Minibinder mutations against an archaeal AbrB/MazE/SpoVT protein

The binder covers an exposed β-strand near the target's N-terminus, along with neighbouring strands and the start of a short helix. The target is an archaeal AbrB/MazE/SpoVT family DNA-binding domain-containing protein, and the binder is an 88-residue minibinder.

Target sequence: MEIGLYITGKVREDGTILVPEDIRETFRMEEGKYVNYKLVRHARIRDGNVETRSVSRTVWERLTPDGALKIPEDQLEIYDIRESDFVSIYLQESTREG

Starting design: NLEELKEKLDVKIEVDKDDNANITITAKNMSLQETISIAILIAVKYIERNDKDPIVTITIYDDEGYKVPMVMREVKGEYQVYYLVLKQ

Predicted starting complex, target first:
């Protein structure tokens, strides 16, 4: 399991998860710029039962104006990830010259 | 099924006067990946049932030397969950 920082988000109706504002500031994420992340986990509670699975997919997606990252539609379909499920992502260190 | 999970996990819970929770989980017969997922869902259920907007802090240990400190809270209707994966 990779050492480092992970965030978990609740999947929104448009297939995105919000990145907390302090994380966006720390990683210098900007609206409309590509973010590299690794989708690593899907979890949900269904009828009182915990359902979990490991995922492994490196993704490049643009940060939305409201600070969200889209989960690729093929990953939503393959893993049956639905609105209100939880997904975890591993944020790779961003390098930036300022 | 939370009761079945108690045989696979050792869970200690401490709650303060504002209902913030400090939870320690030791994975006994469960993978670290699965334990992290379950810890997230435990914290979600706790926060959903608690109207004081508590902060939940979880520390996970396993038998391979991994340590996973985790913090969860709900802000403006959105869950903020951070965790670090460390190896001791």
């Amino acid at each position: 399991m990779e050492i480092g920082l992970y965030i978990t988000g609740k999947v929104r109706e448009d297939g995105t998860i919000l990145v907390p504002e302090d994380i966006r500031e720390t990683f210098r994420m900007e609206e409309g710029k590509y973010v590299n992340y690794k989708l690593v986990r899907h979890a949900r509670i269904r009828d009182g039962n915990v359902e979990t699975r490991s995922v492994s997919r490196t993704v490049w997606e643009r940060l939305t104006p409201d600070g969200a990252l889209k989960i690729p539609e093929d990953q939503l379909e393959i893993y049956d990830i639905r609105e209100s499920d939880f997904v975890s992502i591993y944020l790779q260190e961003s390098t930036r010259e300022g | 099924n939370l009761e079945e999970l108690k045989e696979k996990l050792d869970v200690k819970i401490e709650v303060d006067k504002d209902d913030n929770a400090n939870i320690t989980i030791t994975a006994k017969n469960m993978s670290l990946q699965e334990t992290i997922s379950i810890a997230i869902l435990i914290a979600v259920k706790y926060i959903e049932r608690n109207d004081k907007d508590p902060i939940v802090t979880i520390t996970i240990y396993d038998d391979e030397g991994y340590k996973v400190p985790m913090v969860m809270r709900e802000v403006k209707g959105e869950y903020q969950v951070y965790y670090l994966v460390l190896k001791q």

Binder strand 5 pairs with the target strand running from Gly4 to Thr8, while binder helix 2 lies across the adjoining surface. Each step mutates the parent, meaning the best design so far. However reasonable they look, all structures and binding effects here are computed, and none is measured.

Step 1. Y79I is expected to help. In binder strand 5, Tyr79 rests against target Lys10 and Phe86, whereas the smaller Ile79 only grazes target Thr8. Next door, binder Glu78 leaves target Leu18 and forms a salt bridge with target Arg12. Removing the ring may let this charge pair form, apparently outweighing the loss of the hydrogen bond from binder Gln33 to target Arg41 and of the contact between binder Leu41 and target Phe86. Y79I is carried forward.

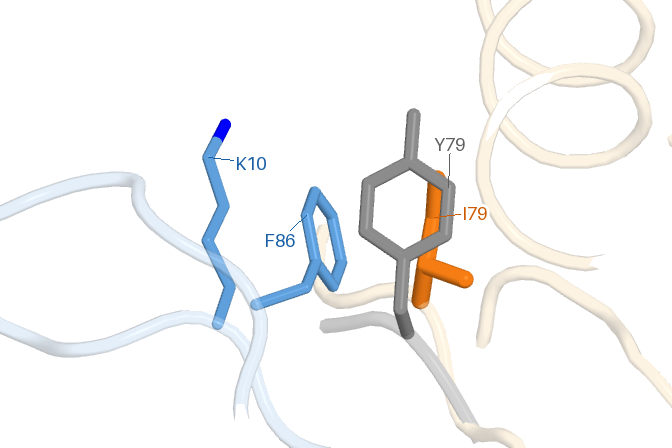
Y79I beside target Lys10 and Phe86, with the old side chain in gray, the new one in orange and target residues in blue. Each close-up shows one of several predicted models, with close polar atoms joined by dashes; the text follows the consensus of the predictions, so the two can differ.

Step 2. With E34F, Y83Q and V85N, predicted affinity falls sharply. In the parent, binder Glu34 touches target Thr52, while binder Tyr83 and Val85 pair with the target backbone and lie against target Tyr6. The variant has no reliable placement. Two good strand formers become polar amides, which may weaken the pairing, though no single mutation can be blamed.

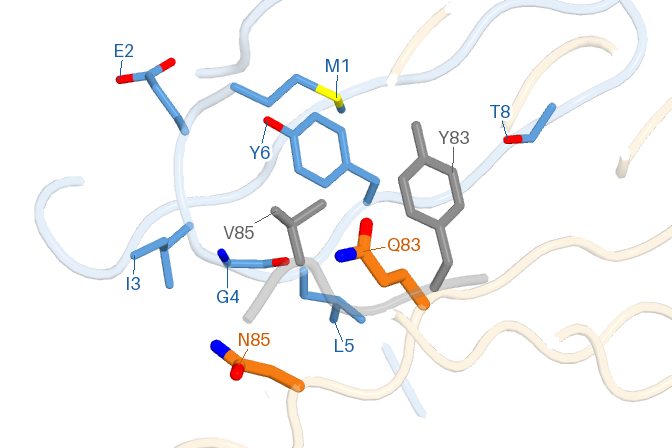
Y83Q and V85N laid onto the parent's pose, with target Met1 through Tyr6 and Thr8.

Step 3. Y83F is predicted to bind much worse. Binder Tyr83 meets target Tyr6 through both a backbone hydrogen bond and side-chain packing, but with Phe83 the complex becomes uncertain. Only the hydroxyl is removed, which suggests that it matters, although the parent's contacts do not show why.

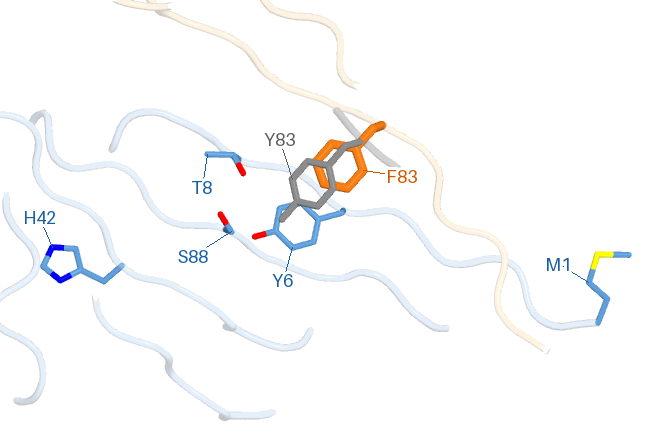
Y83F with target Tyr6, Thr8, His42 and Ser88.

Step 4. V81Y makes the modelled interaction far weaker. Binder Val81 sits within the paired strand, bonded to the backbone of target Thr8 and nestled against that residue. No dependable pose emerges for Tyr81, perhaps because a ring is too bulky where the chains approach so closely.

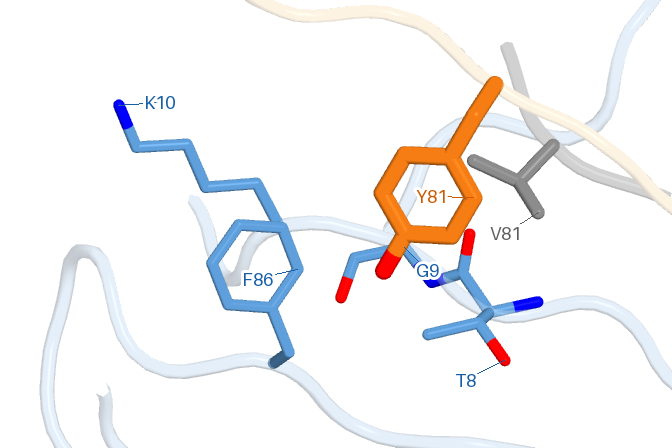
V81Y with target Thr8, Gly9, Lys10 and Phe86.

Step 5. Together, I40Q, V81I and L84T are expected to hurt badly. Binder Ile40, in helix 2, contacts target Thr8 and His42 in the parent, binder Val81 also meets that threonine, and binder Leu84 lies on target Leu5. The variant's contacts cannot be assigned. Lost hydrophobic surface at binder positions 40 and 84 or crowding at 81 could be responsible.

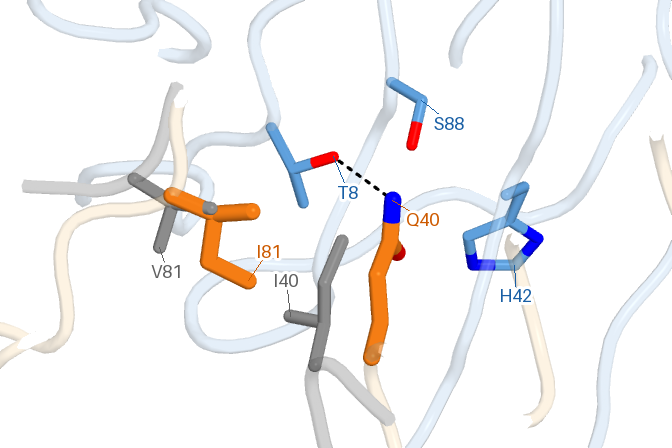
V81I and I40Q near target Thr8, His42 and Ser88.

Step 6. V81I, Y83L and K87L bring a steep fall in predicted affinity. All lie in binder strand 5, where Val81 and Tyr83 pair with target Thr8 and Tyr6, and binder Lys87 just brushes target Ile3. The binder no longer settles convincingly on the target, so making this strand more hydrophobic seems insufficient in itself.

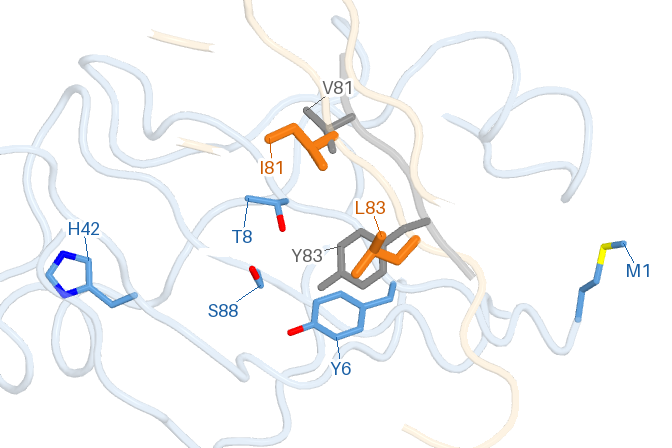
Y83L and V81I near target Tyr6, Thr8, His42 and Ser88.

Step 7. With Y83W, the modelled interaction gets much weaker. Tryptophan keeps an aromatic face that could meet target Tyr6, as binder Tyr83 does, yet it yields no trustworthy complex. Taken with Y83F, this suggests that the site depends on tyrosine's particular shape and polar tip.

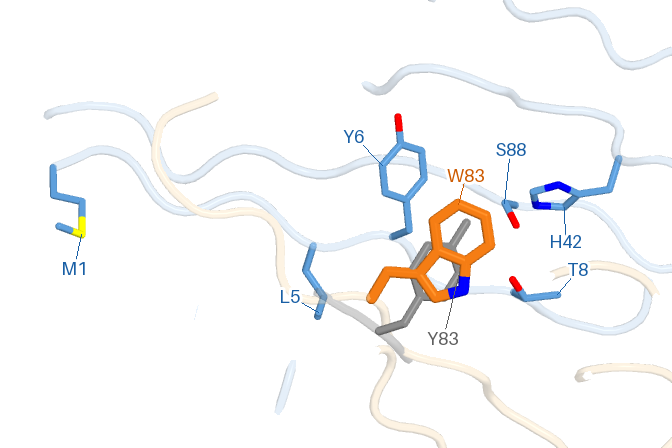
Y83W among target Leu5, Tyr6, Thr8 and Ser88.

Step 8. K87R is predicted to bind far worse. Binder Lys87 has only a glancing contact with target Ile3, and arginine preserves its charge, yet the variant cannot be placed with confidence. The contacts do not explain so large an effect.

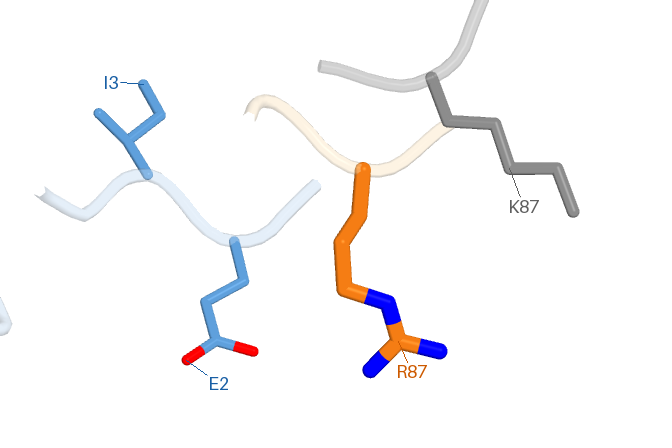
K87R next to target Glu2 and Ile3.

Step 9. V44I leaves predicted affinity about the same. In binder helix 2, both valine and isoleucine lean on target Phe86, so there appears to be room for the extra carbon. Elsewhere, binder Tyr82 gains contact with target Pro20 and Asp22, while binder Glu78 loses its salt bridge to target Arg12. These changes may cancel out, and the parent keeps Val44.

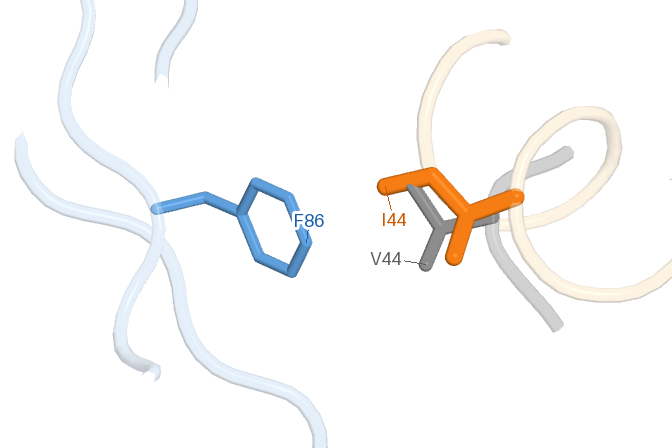
V44I with target Phe86.

Step 10. After E34D, Y83F and V85T, predicted affinity falls a long way. The mutations shorten the binder acid beside target Thr52, remove the binder's tyrosine hydroxyl, and add polarity where binder Val85 meets target Met1, Ile3 and Tyr6. The resulting pose is unreliable. Y83F does comparable damage alone, so little can be learned about the other two.

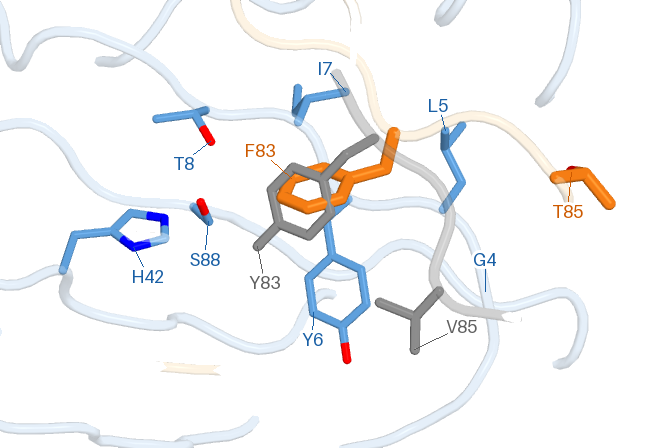
Y83F and V85T laid onto the parent's pose, with target Gly4 through Thr8, His42 and Ser88.

Step 11. The combination of Y82W, Y83I and K87L is expected to hurt severely. In the parent, binder Tyr82 and Tyr83 point to opposite faces of the paired strands, meeting target Ile7 and Tyr6 respectively, while binder Lys87 is peripheral. No clear binding mode remains. Losing Tyr83 is a plausible cause, though the other mutations may contribute.

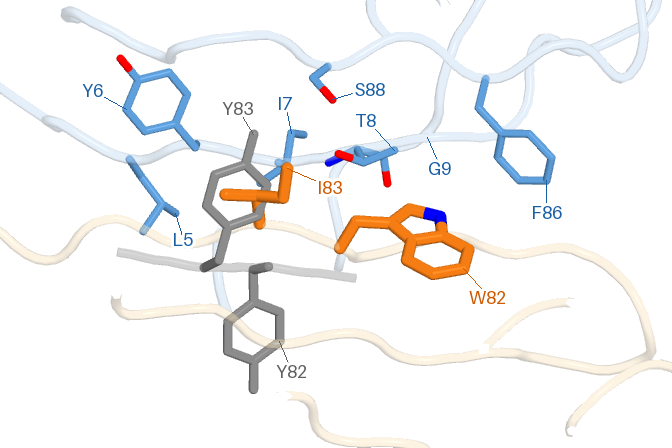
Y83I and Y82W along target Leu5 through Gly9, with target Phe86 and Ser88.

Step 12. L32P, Y82I and Y83I greatly weaken the modelled interaction. Binder Leu32 covers target Met1 in the parent, and the binder's two tyrosines cover target Ile7 and Tyr6. The variant's position is unresolved. Isoleucine suits a strand but lacks a ring's broad face, and proline may also alter helix 2.

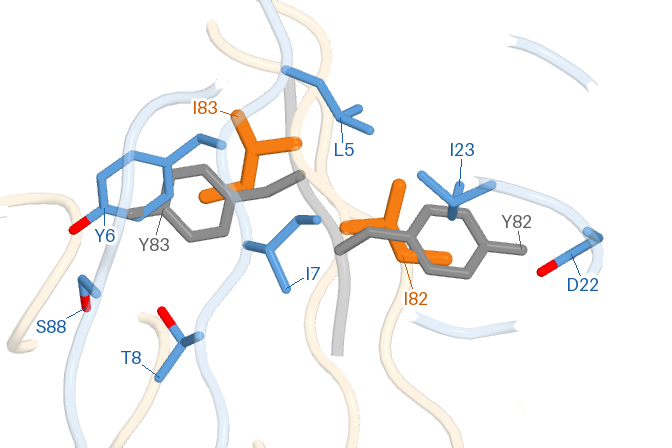
Y83I and Y82I with target Leu5 through Thr8, Asp22 and Ile23.

Step 13. V81H sends predicted affinity sharply down. The close fit of binder Val81 against target Thr8 gives way to an uncertain arrangement. Histidine is smaller than the tyrosine tried earlier, but even this ring may crowd the backbone pairing.

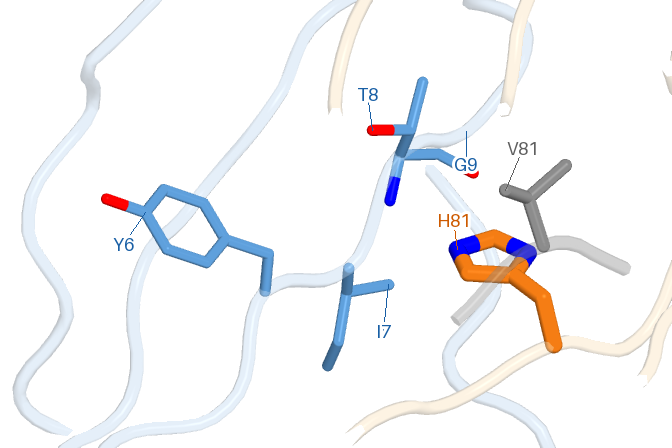
V81H alongside target Tyr6 through Gly9.

Step 14. A variant carrying Q33E, V44I and Y83F is predicted to bind much worse. In the parent, binder Gln33 touches target Met1 and hydrogen-bonds to target Ser54, but the new model is too uncertain to show what glutamate does. Since V44I alone changes little and Y83F alone is very costly, the latter could account for the result.

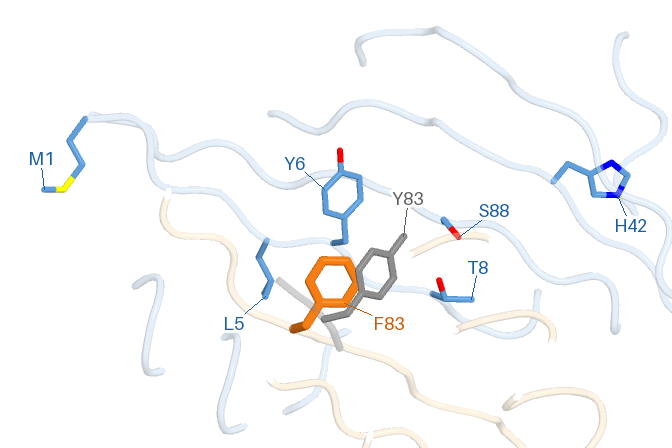
Y83F with target Met1, Leu5, Tyr6 and Ser88.

Step 15. With Q33Y, E34T and V85T, the modelled interaction gets far weaker. The parent's Gln33 and Glu34 reach target Ser54 and Thr52, and binder Val85 sits among nonpolar target side chains. No credible pose replaces these contacts. Threonine is a poor helix former at binder position 34 and adds polarity at 85, but neither effect is isolated.

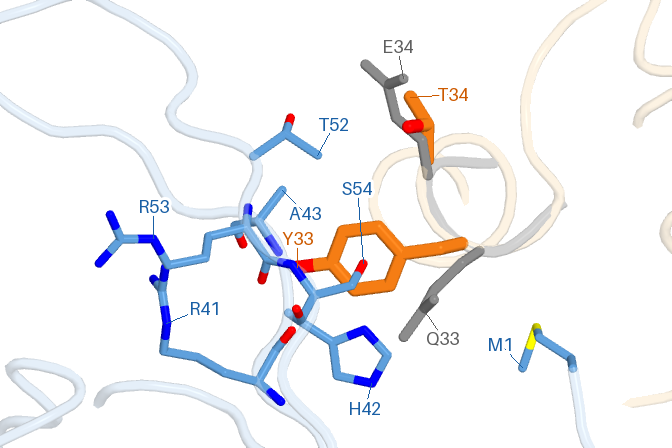
Q33Y and E34T laid onto the parent's pose, near target Met1, Arg41, Thr52 and Ser54.

Step 16. Q33R, V81R and Y82I are expected to hurt greatly. The original binder residues meet target Ser54, Thr8 and Ile7 respectively, and the variant finds no well-defined position. A long arginine at binder position 81 fits the crowding inferred for tyrosine and histidine, although it may not act alone.

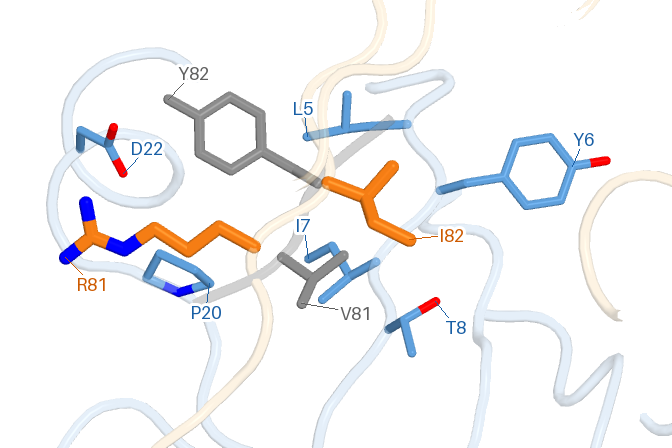
Y82I and V81R with target Ile7, Thr8, Pro20 and Asp22.

Step 17. For E34Q, S37R and L41Y, predicted affinity falls steeply. All sit in binder helix 2, where the small Ser37 hydrogen-bonds to target His42 and tucks against target Ala43, a residue that binder Leu41 scarcely reaches. The new complex is too doubtful to read. Larger side chains at binder positions 37 and 41 may hold the helix away from the target.

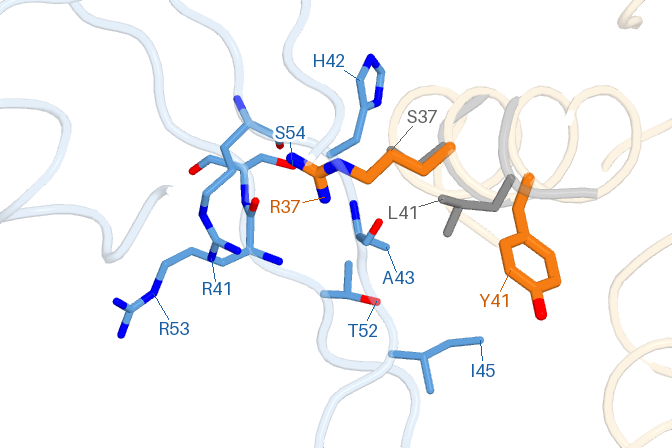
S37R and L41Y laid onto the parent's pose, near target His42, Ala43, Ile45 and Thr52.

Step 18. I36M is predicted to bind worse. Either side chain at this helix 2 position contacts target Met1. Hydrogen bonds appear from binder Gln33 to target Arg41 and from binder Tyr66 to the backbone of target Met1, and binder Tyr82 reaches target Pro20. Binder Glu78, however, loses its salt bridge with target Arg12. That loss may contribute, but V44I shares it with little net effect, so the explanation is incomplete. The parent still carries only Y79I.

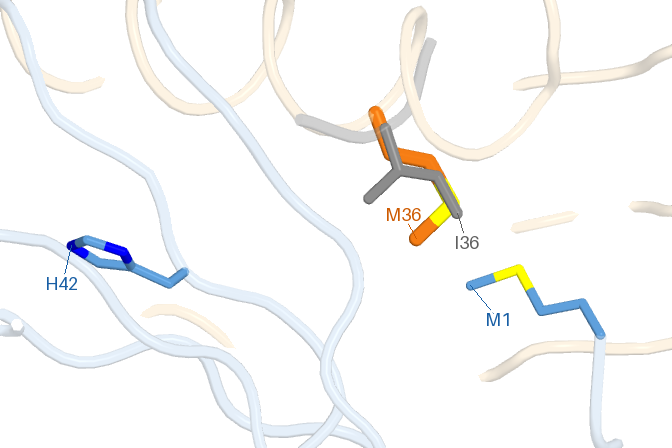
I36M with target Met1 and His42.

Step 19. With Q33D, L41D and V81G, the modelled interaction gets far stronger. The binder shifts on the target. Binder Asp33 keeps the hydrogen bond to target Ser54 but leaves target Met1, and binder Asp41 rests on target Ile45, whereas leucine only skimmed target Ala43. Binder Gly81 gives up side-chain packing yet retains the backbone hydrogen bond to target Thr8. Binder Met72 now meets that threonine and binder Tyr82 gains target Leu5, while binder Leu32 and Ile36 release target Met1 and binder Val85 releases target Ile3. Glycine may make room for this new fit, consistent with the cost of larger residues there, but no variant separates the three mutations. All are carried forward.

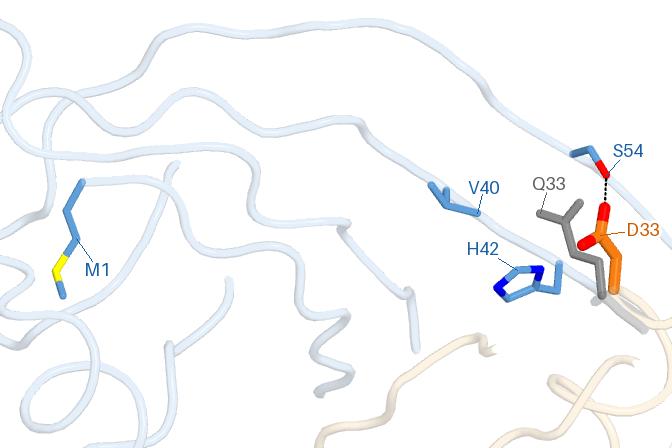
Q33D with target Met1, Val40, His42 and Ser54.

The best design is that of step 19, which combines Q33D, L41D, Y79I and V81G. It is predicted to bind far better than the starting design, and its interface is modelled with confidence.

Final design: NLEELKEKLDVKIEVDKDDNANITITAKNMSLDETISIAIDIAVKYIERNDKDPIVTITIYDDEGYKVPMVMREVKGEIQGYYLVLKQ

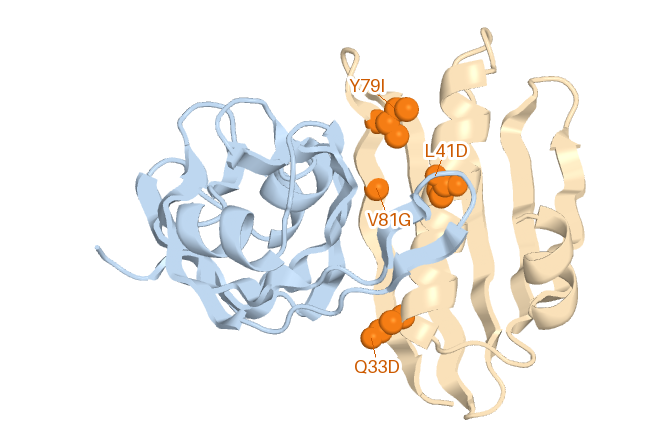
The whole final complex, with the target in pale blue, the binder in pale orange and side chains that differ from the start as orange spheres.

The predictions favor a binder strand that pairs with the backbone of target Tyr6 and Thr8, here through binder positions 83 and 81. Tyrosine is preferred at 83, where it lies against target Tyr6 and, in the final complex, hydrogen-bonds to target Ser88. Binder position 81 does best small, with glycine in the top combination. Around them, binder Tyr82, Leu84 and Val85 supply aromatic or aliphatic cover for target Leu5, Tyr6, Ile7 and Ile23. Isoleucine is favored over tyrosine at binder position 79, beside an acid at 78 that reaches target Arg12.

On helix 2, the favored design sets hydrophobic residues at binder positions 40 and 44 against target Phe86, with valine or isoleucine tolerated at 44. Its aspartates at 33 and 41 meet target Ser54 and Ile45, though they are supported only together with binder Gly81. The predictions argue against replacing binder Tyr83, even with another aromatic, against bulk at binder position 81, and, for less clear reasons, against I36M and K87R.